Case study: an antibody Fv against DNA polymerase II from Serratia

The target is a sequence annotated as DNA polymerase II from Serratia, possibly only one domain of it. The binder is an antibody Fv with a heavy chain (HC) and a light chain (LC), each numbered sequentially from its own first residue.

Target sequence: MSFNLANKTKEEMDKIYVDKEAAGVAFKERYYQPVIAEQVAASQPPHLQDYFFERLKVHRAYSKTLGRIAPPQEERK

Starting HC and LC sequences: VH: EVQLVQSGAEVKKPGDSLKISCKGSGYDITKYNMGWVRQKPGKGLEWMGIIIPRQKDERYSPSSLGQVSISVDKSISTAYLQWSSLKASDTAMYYCARGLEKLASYGQLGLLAYWGQGTLVTVSS VL: QSVLTQPPSVSAAPGQKVTISCSGSNSDFGRGGVSWYQQLPETAPKLLIYENNKRPSGIPDRFSGSKSGTSATLGITGLQTGDEADYYCGTWDNLPDGQVFGTGTKVTVL

Predicted complex (target, then binder):
Amino acid sequence: MSFNLANKTKEEMDKIYVDKEAAGVAFKERYYQPVIAEQVAASQPPHLQDYFFERLKVHRAYSKTLGRIAPPQEERK
Amino acid sequence: EVQLVQSGAEVKKPGDSLKISCKGSGYDITKYNMGWVRQKPGKGLEWMGIIIPRQKDERYSPSSLGQVSISVDKSISTAYLQWSSLKASDTAMYYCARGLEKLASYGQLGLLAYWGQGTLVTVSS
Amino acid sequence: QSVLTQPPSVSAAPGQKVTISCSGSNSDFGRGGVSWYQQLPETAPKLLIYENNKRPSGIPDRFSGSKSGTSATLGITGLQTGDEADYYCGTWDNLPDGQVFGTGTKVTVL
Repeated sequence: MSFNLANKTKEEMDKIYVDKEAAGVAFKERYYQPVIAEQVAASQPPHLQDYFFERLKVHRAYSKTLGRIAPPQEERK
Repeated sequence: EVQLVQSGAEVKKPGDSLKISCKGSGYDITKYNMGWVRQKPGKGLEWMGIIIPRQKDERYSPSSLGQVSISVDKSISTAYLQWSSLKASDTAMYYCARGLEKLASYGQLGLLAYWGQGTLVTVSS
Repeated sequence: QSVLTQPPSVSAAPGQKVTISCSGSNSDFGRGGVSWYQQLPETAPKLLIYENNKRPSGIPDRFSGSKSGTSATLGITGLQTGDEADYYCGTWDNLPDGQVFGTGTKVTVL
């Protein structure tokens, strides 16, 4: 067992989860799903809330490279 | 009462720098989004960008990106729109406007509920 | 990038109804909600409608909004001389991730 996620510190694990939560917000925004970024940030550890918004900017920038989402099937009529 | 009071009209030459201001009162400027909108003579409204203080983020329209800066000085409750080098095509009325609610869902980030009176900027040689 | 097309002008007599259309060029038009703004002559814009059909406090109910597919509509009933203004629709467009205004409609009261 040279390496696995069980060996990461709590802080490293918290940052991984915060980053995943930020990616989730960018995903919802791209699909126009209801989301308030500040509410998601408020559920993160207080000392990582700035880190959440830093990662959110990165994920939002990536989302812009992926192009427009196809419309829902009903709107195709 | 929420009020946005903008700086006075400006007459400038191409190449000049300029910083116009928008002072907010009756609310905490750090809790609401602030957008900038321009209107060239005889034309419609054009969104320039927004500052989102709660997210520590700014967004610019494609035509504004790299051309202007949007900022806030929290200590005097004032938002700014700034050029390093004006062009004649920058002649317009410039409005600041505040969002409706503190917490806006993504699709509502650009909603503009309270408007300043406007700052006329004239850039001519 | 997105173009929100409105008729350039509409007119009617006092007491009549006018409608103003707003059409998006992209299939995802208005998925974040459509807003409407009134600009009286020589004044700043004022928010009339948000989230397709909601009125902020102080906006009379003779102003109404709706959205269907890639089109939105502002309705003004009981037209008054004080309604003579320019009207703009607006929506958030997630590519390039910003607000877009419509081309504007001048309402003339005859």

The site combines helices with the loops beside them. Its helical part is highly charged, with target E29, R30, E38, D50, K57, R60 and K64. The loops offer Y32 to I36, then L66 to P72. In the starting design, CDR-H2 met the charged helices, CDR-H3 lay over E29, V35, I36 and E38, and the LC gathered around Y32, K64 and R68. All structures and outcomes here were computed from predicted models and scored at the interface; none was measured. Each mutant below was built on the baseline, the best design so far.

The first mutant carried four substitutions: HC N33->S, HC L109->P, LC W92->D and LC L95->G. It was predicted to be badly damaging, and the baseline stayed. Only L95 had held a steady contact, packing on target K64, G67 and R68, with a backbone H-bond to R68. The mutant gave no reliable pose, so its new contacts cannot be read. Glycine's lack of a side chain probably cost packing, but the share of each substitution is unknown.

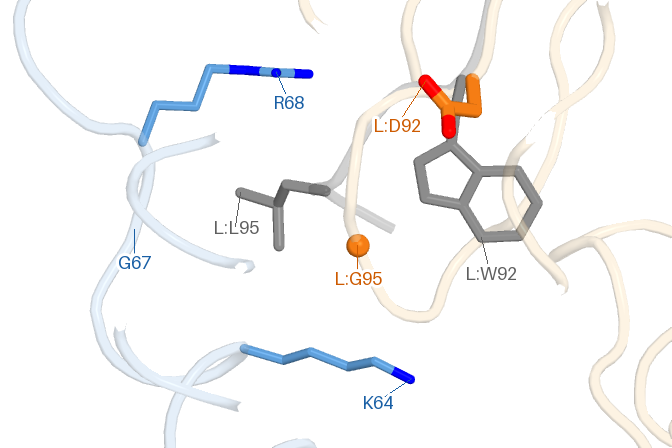
LC L95->G and W92->D near target K64, G67 and R68 (blue), with old side chains in gray and new ones in orange, the mutant laid onto the earlier pose. The close-ups each come from a single predicted structure, whose polar contacts are dashed; the text counts only contacts that most of the models share.

Next came HC R54->L, HC R59->K, LC L95->I and LC D97->L, and the mutant ranked worse than the unchanged baseline. The binder settled in a different pose. R54 had packed on target E38, and D97 had paired with K64. Now I95 packed on M13, L97 packed on Y17, and K59 made a salt bridge with E21. Loss of the D97 charge may have loosened the original placement, though the set cannot be separated.

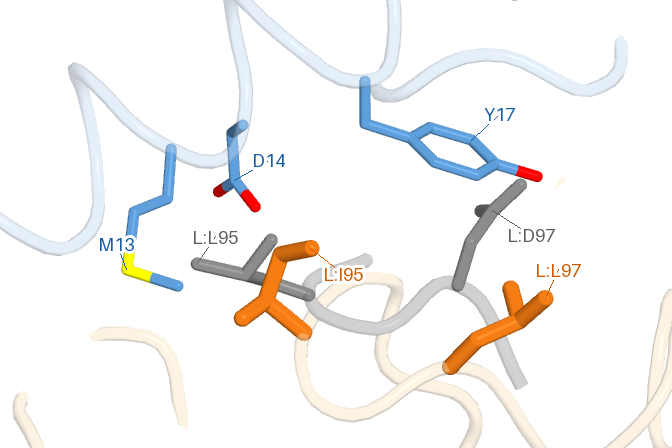
LC L95->I and D97->L beside target M13, D14 and Y17, with the old binder laid onto the new pose.

A CDR-H3 mutant combined HC L103->R, HC A104->I and HC Y106->F. The modelled interface deteriorated, and the baseline was kept. L103 had packed on target I36 and E38; R103 made only slight contact with I36 and Q39. F106 still packed on E29, but the backbone pairing between position 106 and V35 was gone. A likely contributor is the swap of a greasy side chain for a charged one beside I36.

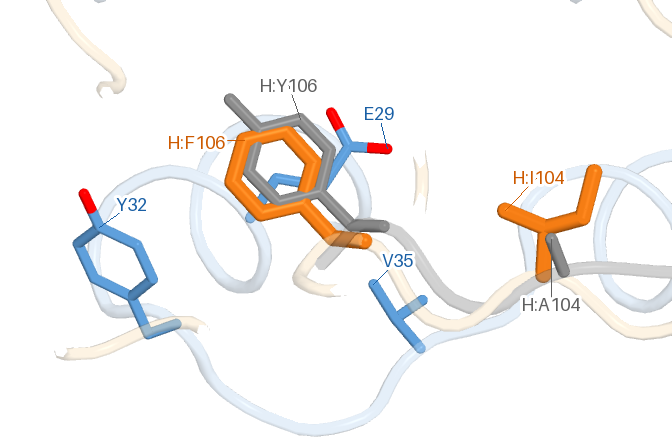
HC Y106->F and A104->I, with target E29, Y32 and V35.

The following mutant held HC G107->S, LC G30->E and LC N94->I. It was expected to be a much weaker binder, so the baseline stood. N94 had made H-bonds to target Y32 and to the backbone of R30, and had packed on Y32. Isoleucine cannot form side-chain H-bonds, which may have contributed. With no dependable pose, the two former glycines remain equally open to suspicion.

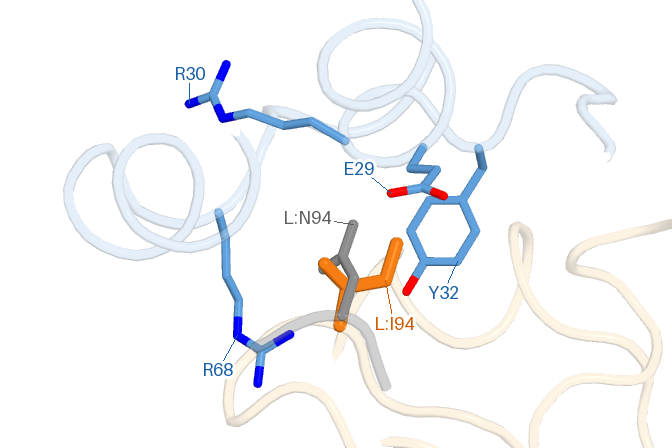
LC N94->I near target E29, R30, Y32 and R68, with the mutant laid onto the earlier pose.

HC Y106->H, LC N94->F and LC L95->Q were then combined, and the result was essentially level with the baseline, which was retained. H106 kept its packing on target E29 and added an H-bond to it. F94 kept the packing on Y32 without the H-bonds, while Q95 kept only the packing on R68. LC R31 gained a salt bridge with E74 as LC D97 lost its own with K64. Gains and losses seem to have offset each other.

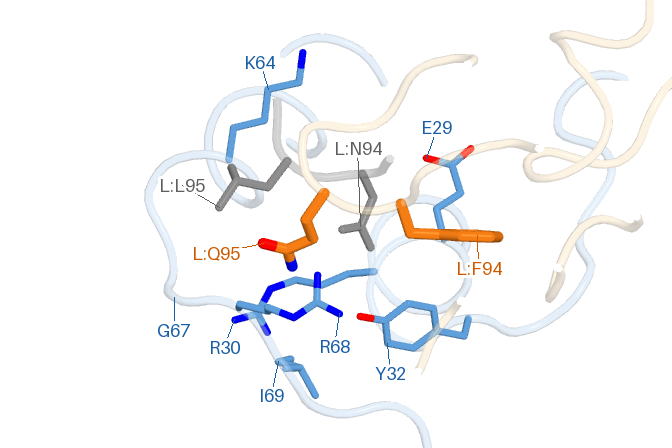
LC L95->Q and N94->F among target E29, R30, Y32, K64, G67, R68 and I69.

HC R54->Q, HC L103->Q and HC A104->W made up another mutant, which ranked worse and left the baseline in place. Before the change, R54 and L103 both packed on target E38, and L103 also covered I36. The mutant's placement was too uncertain to show what replaced those contacts. Polar glutamine is a poorer match than leucine for I36, a plausible but unisolated cause.

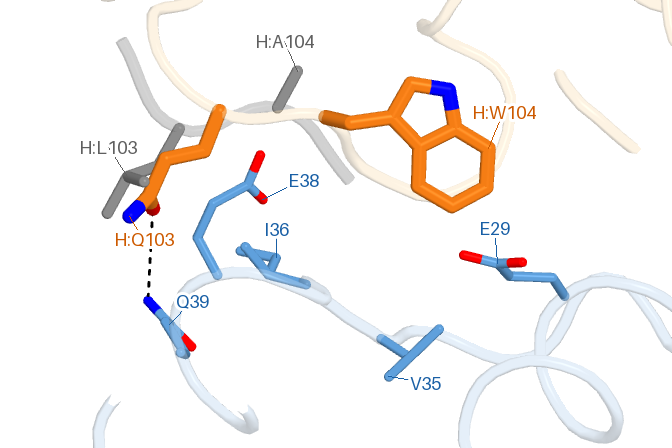
HC L103->Q and A104->W, with target V35, I36, E38, Q39 and E29.

The trio HC R54->L, HC R59->Q and HC A104->L was predicted to be severely damaging; the baseline did not move. R54 had packed on target E38, A104 had only grazed I36, and R59 had sat near the like-charged R60. Relieving that repulsion did not rescue the mutant. Without a trustworthy pose, the contacts do not explain the size of the loss.

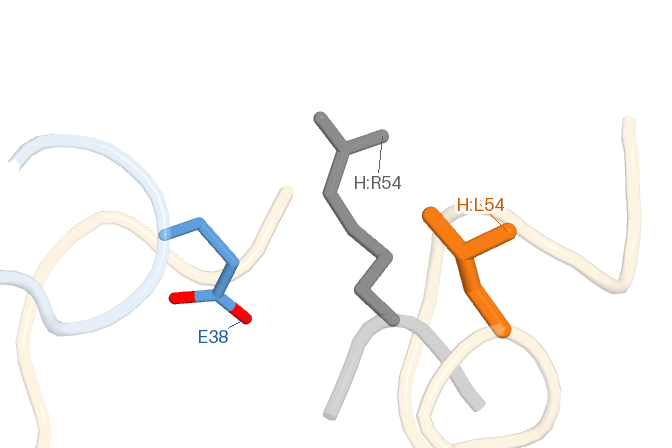
HC R54->L beside target E38, with the mutant laid onto the earlier pose.

HC I52->F, HC R54->L and LC L95->M produced another mutant that ranked far worse, and the baseline remained. I52 had no steady target contact, whereas L95 had packed on target K64, G67 and R68. Methionine is also greasy, so loss of hydrophobic character is not an obvious explanation. The larger phenylalanine may have disturbed CDR-H2, but no clear pose supports or excludes this.

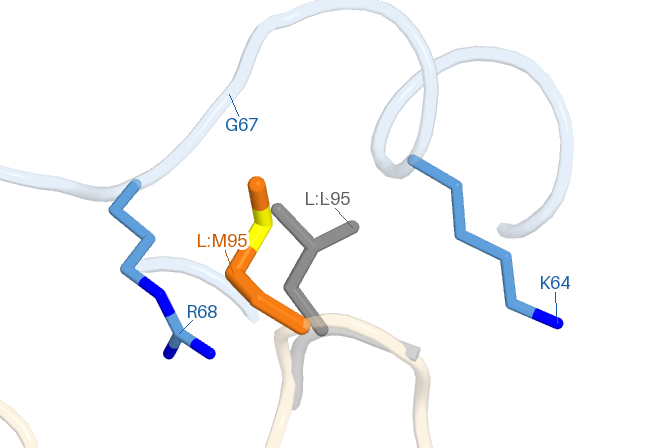
LC L95->M at target K64, G67 and R68, with the mutant laid onto the earlier pose.

With HC A104->V, LC S27->M and LC N94->R, the modelled interface improved, and this mutant became the new baseline. M27 packed on target R68, I69 and A70, where serine had touched P71. R94 packed on R30 and Y32 and made H-bonds to the backbone of S63, L66 and G67, despite the like charge of R30. V104 still made only light contact. The longer side chains at LC 27 and 94 probably helped by reaching more of the target.

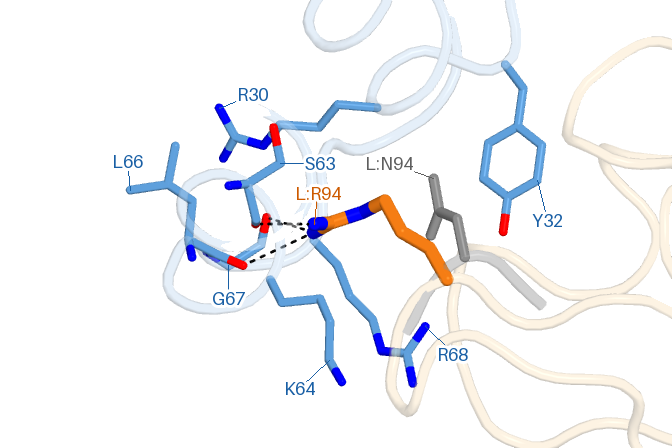
LC N94->R reaching target R30, Y32, S63, K64, L66, G67 and R68.

On this baseline, HC Y106->H, HC G107->N, LC R94->K and LC L95->P were tested together and expected to bind far more weakly, so they were not carried forward. K94 kept none of the H-bonds to the backbone of target S63, L66 and G67, gaining one to that of E29. M27 also lost its packing on R68 and A70. Lysine preserves the charge but evidently did not replace arginine's contacts in this model.

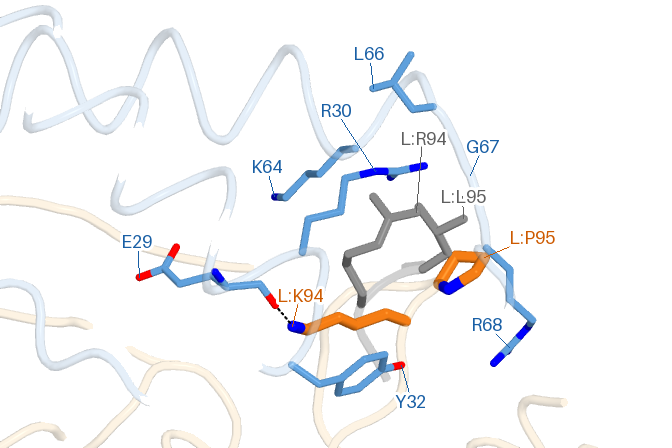
LC R94->K and L95->P near target E29, R30, Y32, K64, L66, G67 and R68.

HC S105->V, HC Y106->I and LC D28->L gave a mutant that was again far worse than the standing baseline. D28 had formed a salt bridge with target R68; L28 only brushed P71. The pose shifted, and the salt bridge between HC D57 and R60 disappeared too. I106 still packed on E29. Replacing a negative charge beside R68 with a neutral side chain is a reasonable suspect.

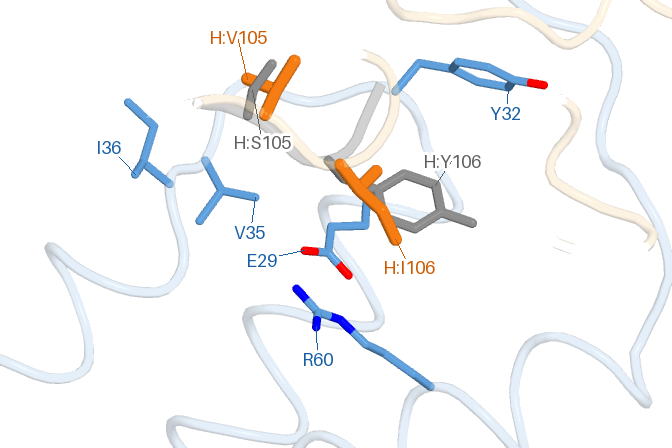
HC Y106->I and S105->V, with target E29, Y32, V35, I36 and R60.

HC R54->K, HC D57->W and HC S105->I followed, with a heavy predicted loss and no change of baseline. D57 had packed on target K57 and paired with R60. Tryptophan removes that negative charge and adds much bulk, either of which could be harmful. The pose was not reliable enough to divide the loss among the three substitutions.

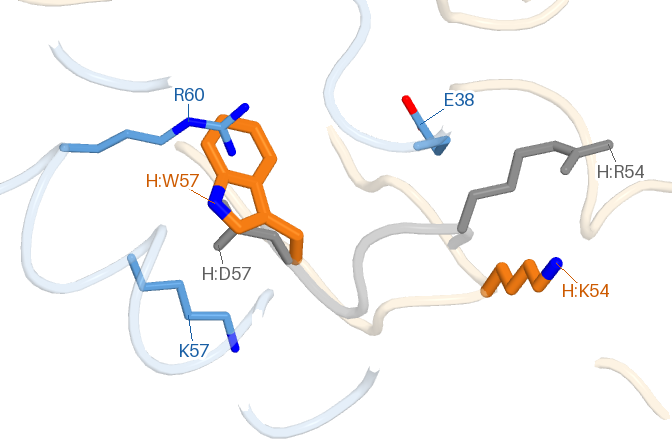
HC D57->W and R54->K near target E38, K57 and R60, with the mutant laid onto the earlier pose.

In the next mutant, HC R59->G, LC D28->K and LC R94->S changed together. It ranked far below the baseline, which stayed in force. D28->K set a positive charge where a negative one had paired with target R68, and serine is too short to match R94's reach. Both may have hurt, although no firm pose was available to confirm it.

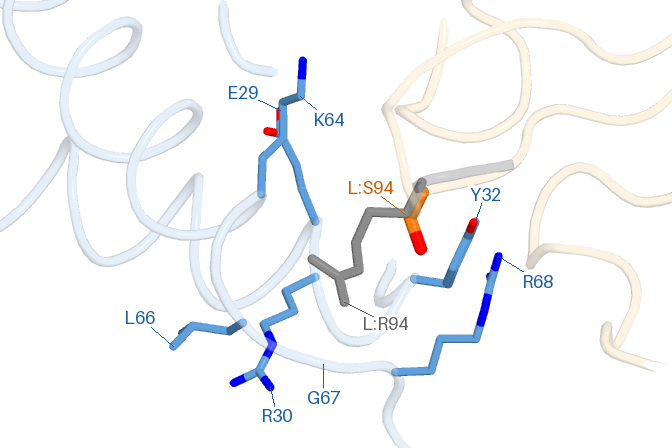
LC R94->S among target E29, R30, Y32, K64, L66, G67 and R68, with the mutant laid onto the earlier pose.

HC R54->L, HC S105->W and LC G32->P were predicted to be advantageous together, and the mutant became the baseline. W105 packed on target Y32, Q33 and P34, where serine had made slight contact with V35 and I36. L54 kept the packing on E38, and P32 now packed on Y32. The broad aromatic surface of tryptophan probably contributed, but no mutant isolates it.

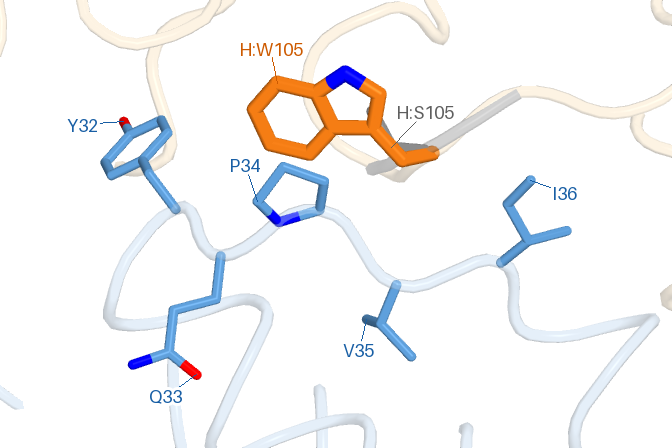
HC S105->W over target Y32, Q33, P34, V35 and I36.

HC D57->N, LC R31->H and LC D97->L came next and ranked much worse, leaving the baseline unchanged. R31 had reached the backbone of target Y31 and I69, packed on Y32 and P71, and paired with E75. D57 had paired with R60, and D97 had packed on K64. Two negative charges near positive target residues were lost, a likely handicap, though the new pose was unclear.

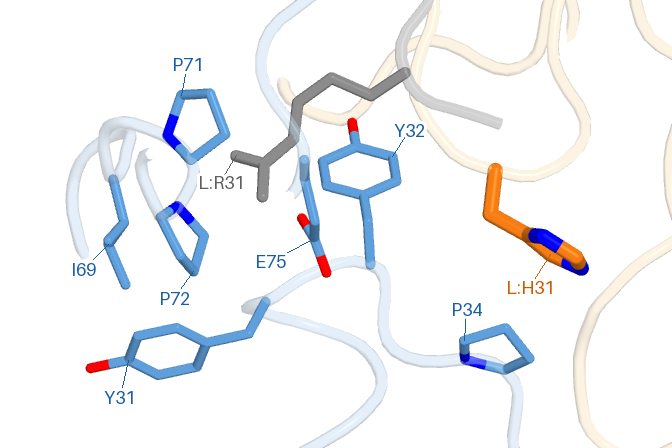
LC R31->H near target Y31, Y32, P34, I69, P71, P72 and E75, with the mutant laid onto the earlier pose.

Finally, HC L100->R, HC E101->K, HC Y106->F and LC G98->D were combined. This mutant ranked better and replaced the baseline. F106 packed on target Y32 as well as E29, a sensible aromatic pairing. The other three positions had no steady target contact before or after, and the HC D57 salt bridge with R60 was lost. The contacts therefore explain the gain only in part.

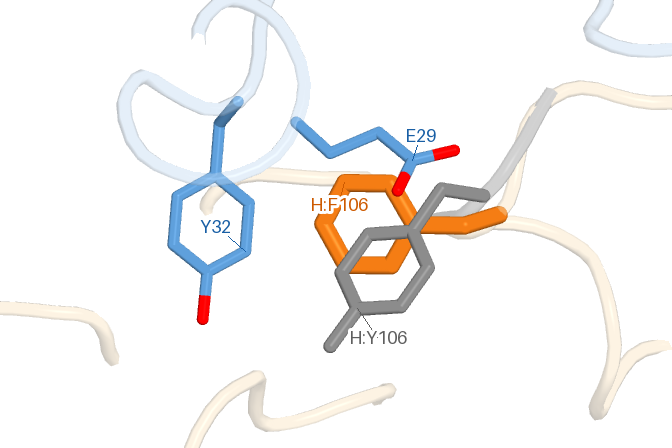
HC Y106->F with target E29 and Y32.

That last mutant is the overall best, predicted to be far better than the starting design. Its sequences are: VH: EVQLVQSGAEVKKPGDSLKISCKGSGYDITKYNMGWVRQKPGKGLEWMGIIIPLQKDERYSPSSLGQVSISVDKSISTAYLQWSSLKASDTAMYYCARGRKKLVWFGQLGLLAYWGQGTLVTVSS VL: QSVLTQPPSVSAAPGQKVTISCSGSNMDFGRPGVSWYQQLPETAPKLLIYENNKRPSGIPDRFSGSKSGTSATLGITGLQTGDEADYYCGTWDRLPDDQVFGTGTKVTVL

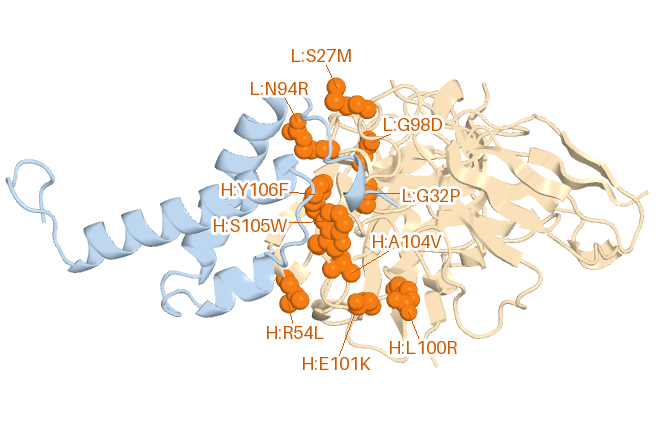
The whole final complex, target in pale blue and binder in pale orange, with side chains that differ from the start shown as orange spheres.

For this target, the predictions favor a binder that surrounds Y32 and answers the positive charge of R68. At HC 105, a large aromatic did well where valine and isoleucine sat in losing mutants. HC 106 suits a ring, but context matters: phenylalanine appeared in both a losing and a winning mutant. HC L103 is best left greasy over I36, since arginine and glutamine both came with losses. HC 54 gives no simple rule, because leucine appeared in failures and in one success.

On the LC, a long arginine at 94 is favored over lysine or serine, and methionine at 27 accompanied a gain. D28 should stay negative opposite R68, and R31 is best kept. L95 gained nothing from any replacement, though glutamine was tolerated in one combination. Avoid removing the acidic side chains at LC 97 and HC 57: every mutant that did so lost, although always alongside other substitutions. HC R59 sits near the like-charged R60, yet none of its replacements came with an improvement. HC Q55 and K56 hold contacts with E38, R60 and D50 but were never varied, so their importance remains an inference.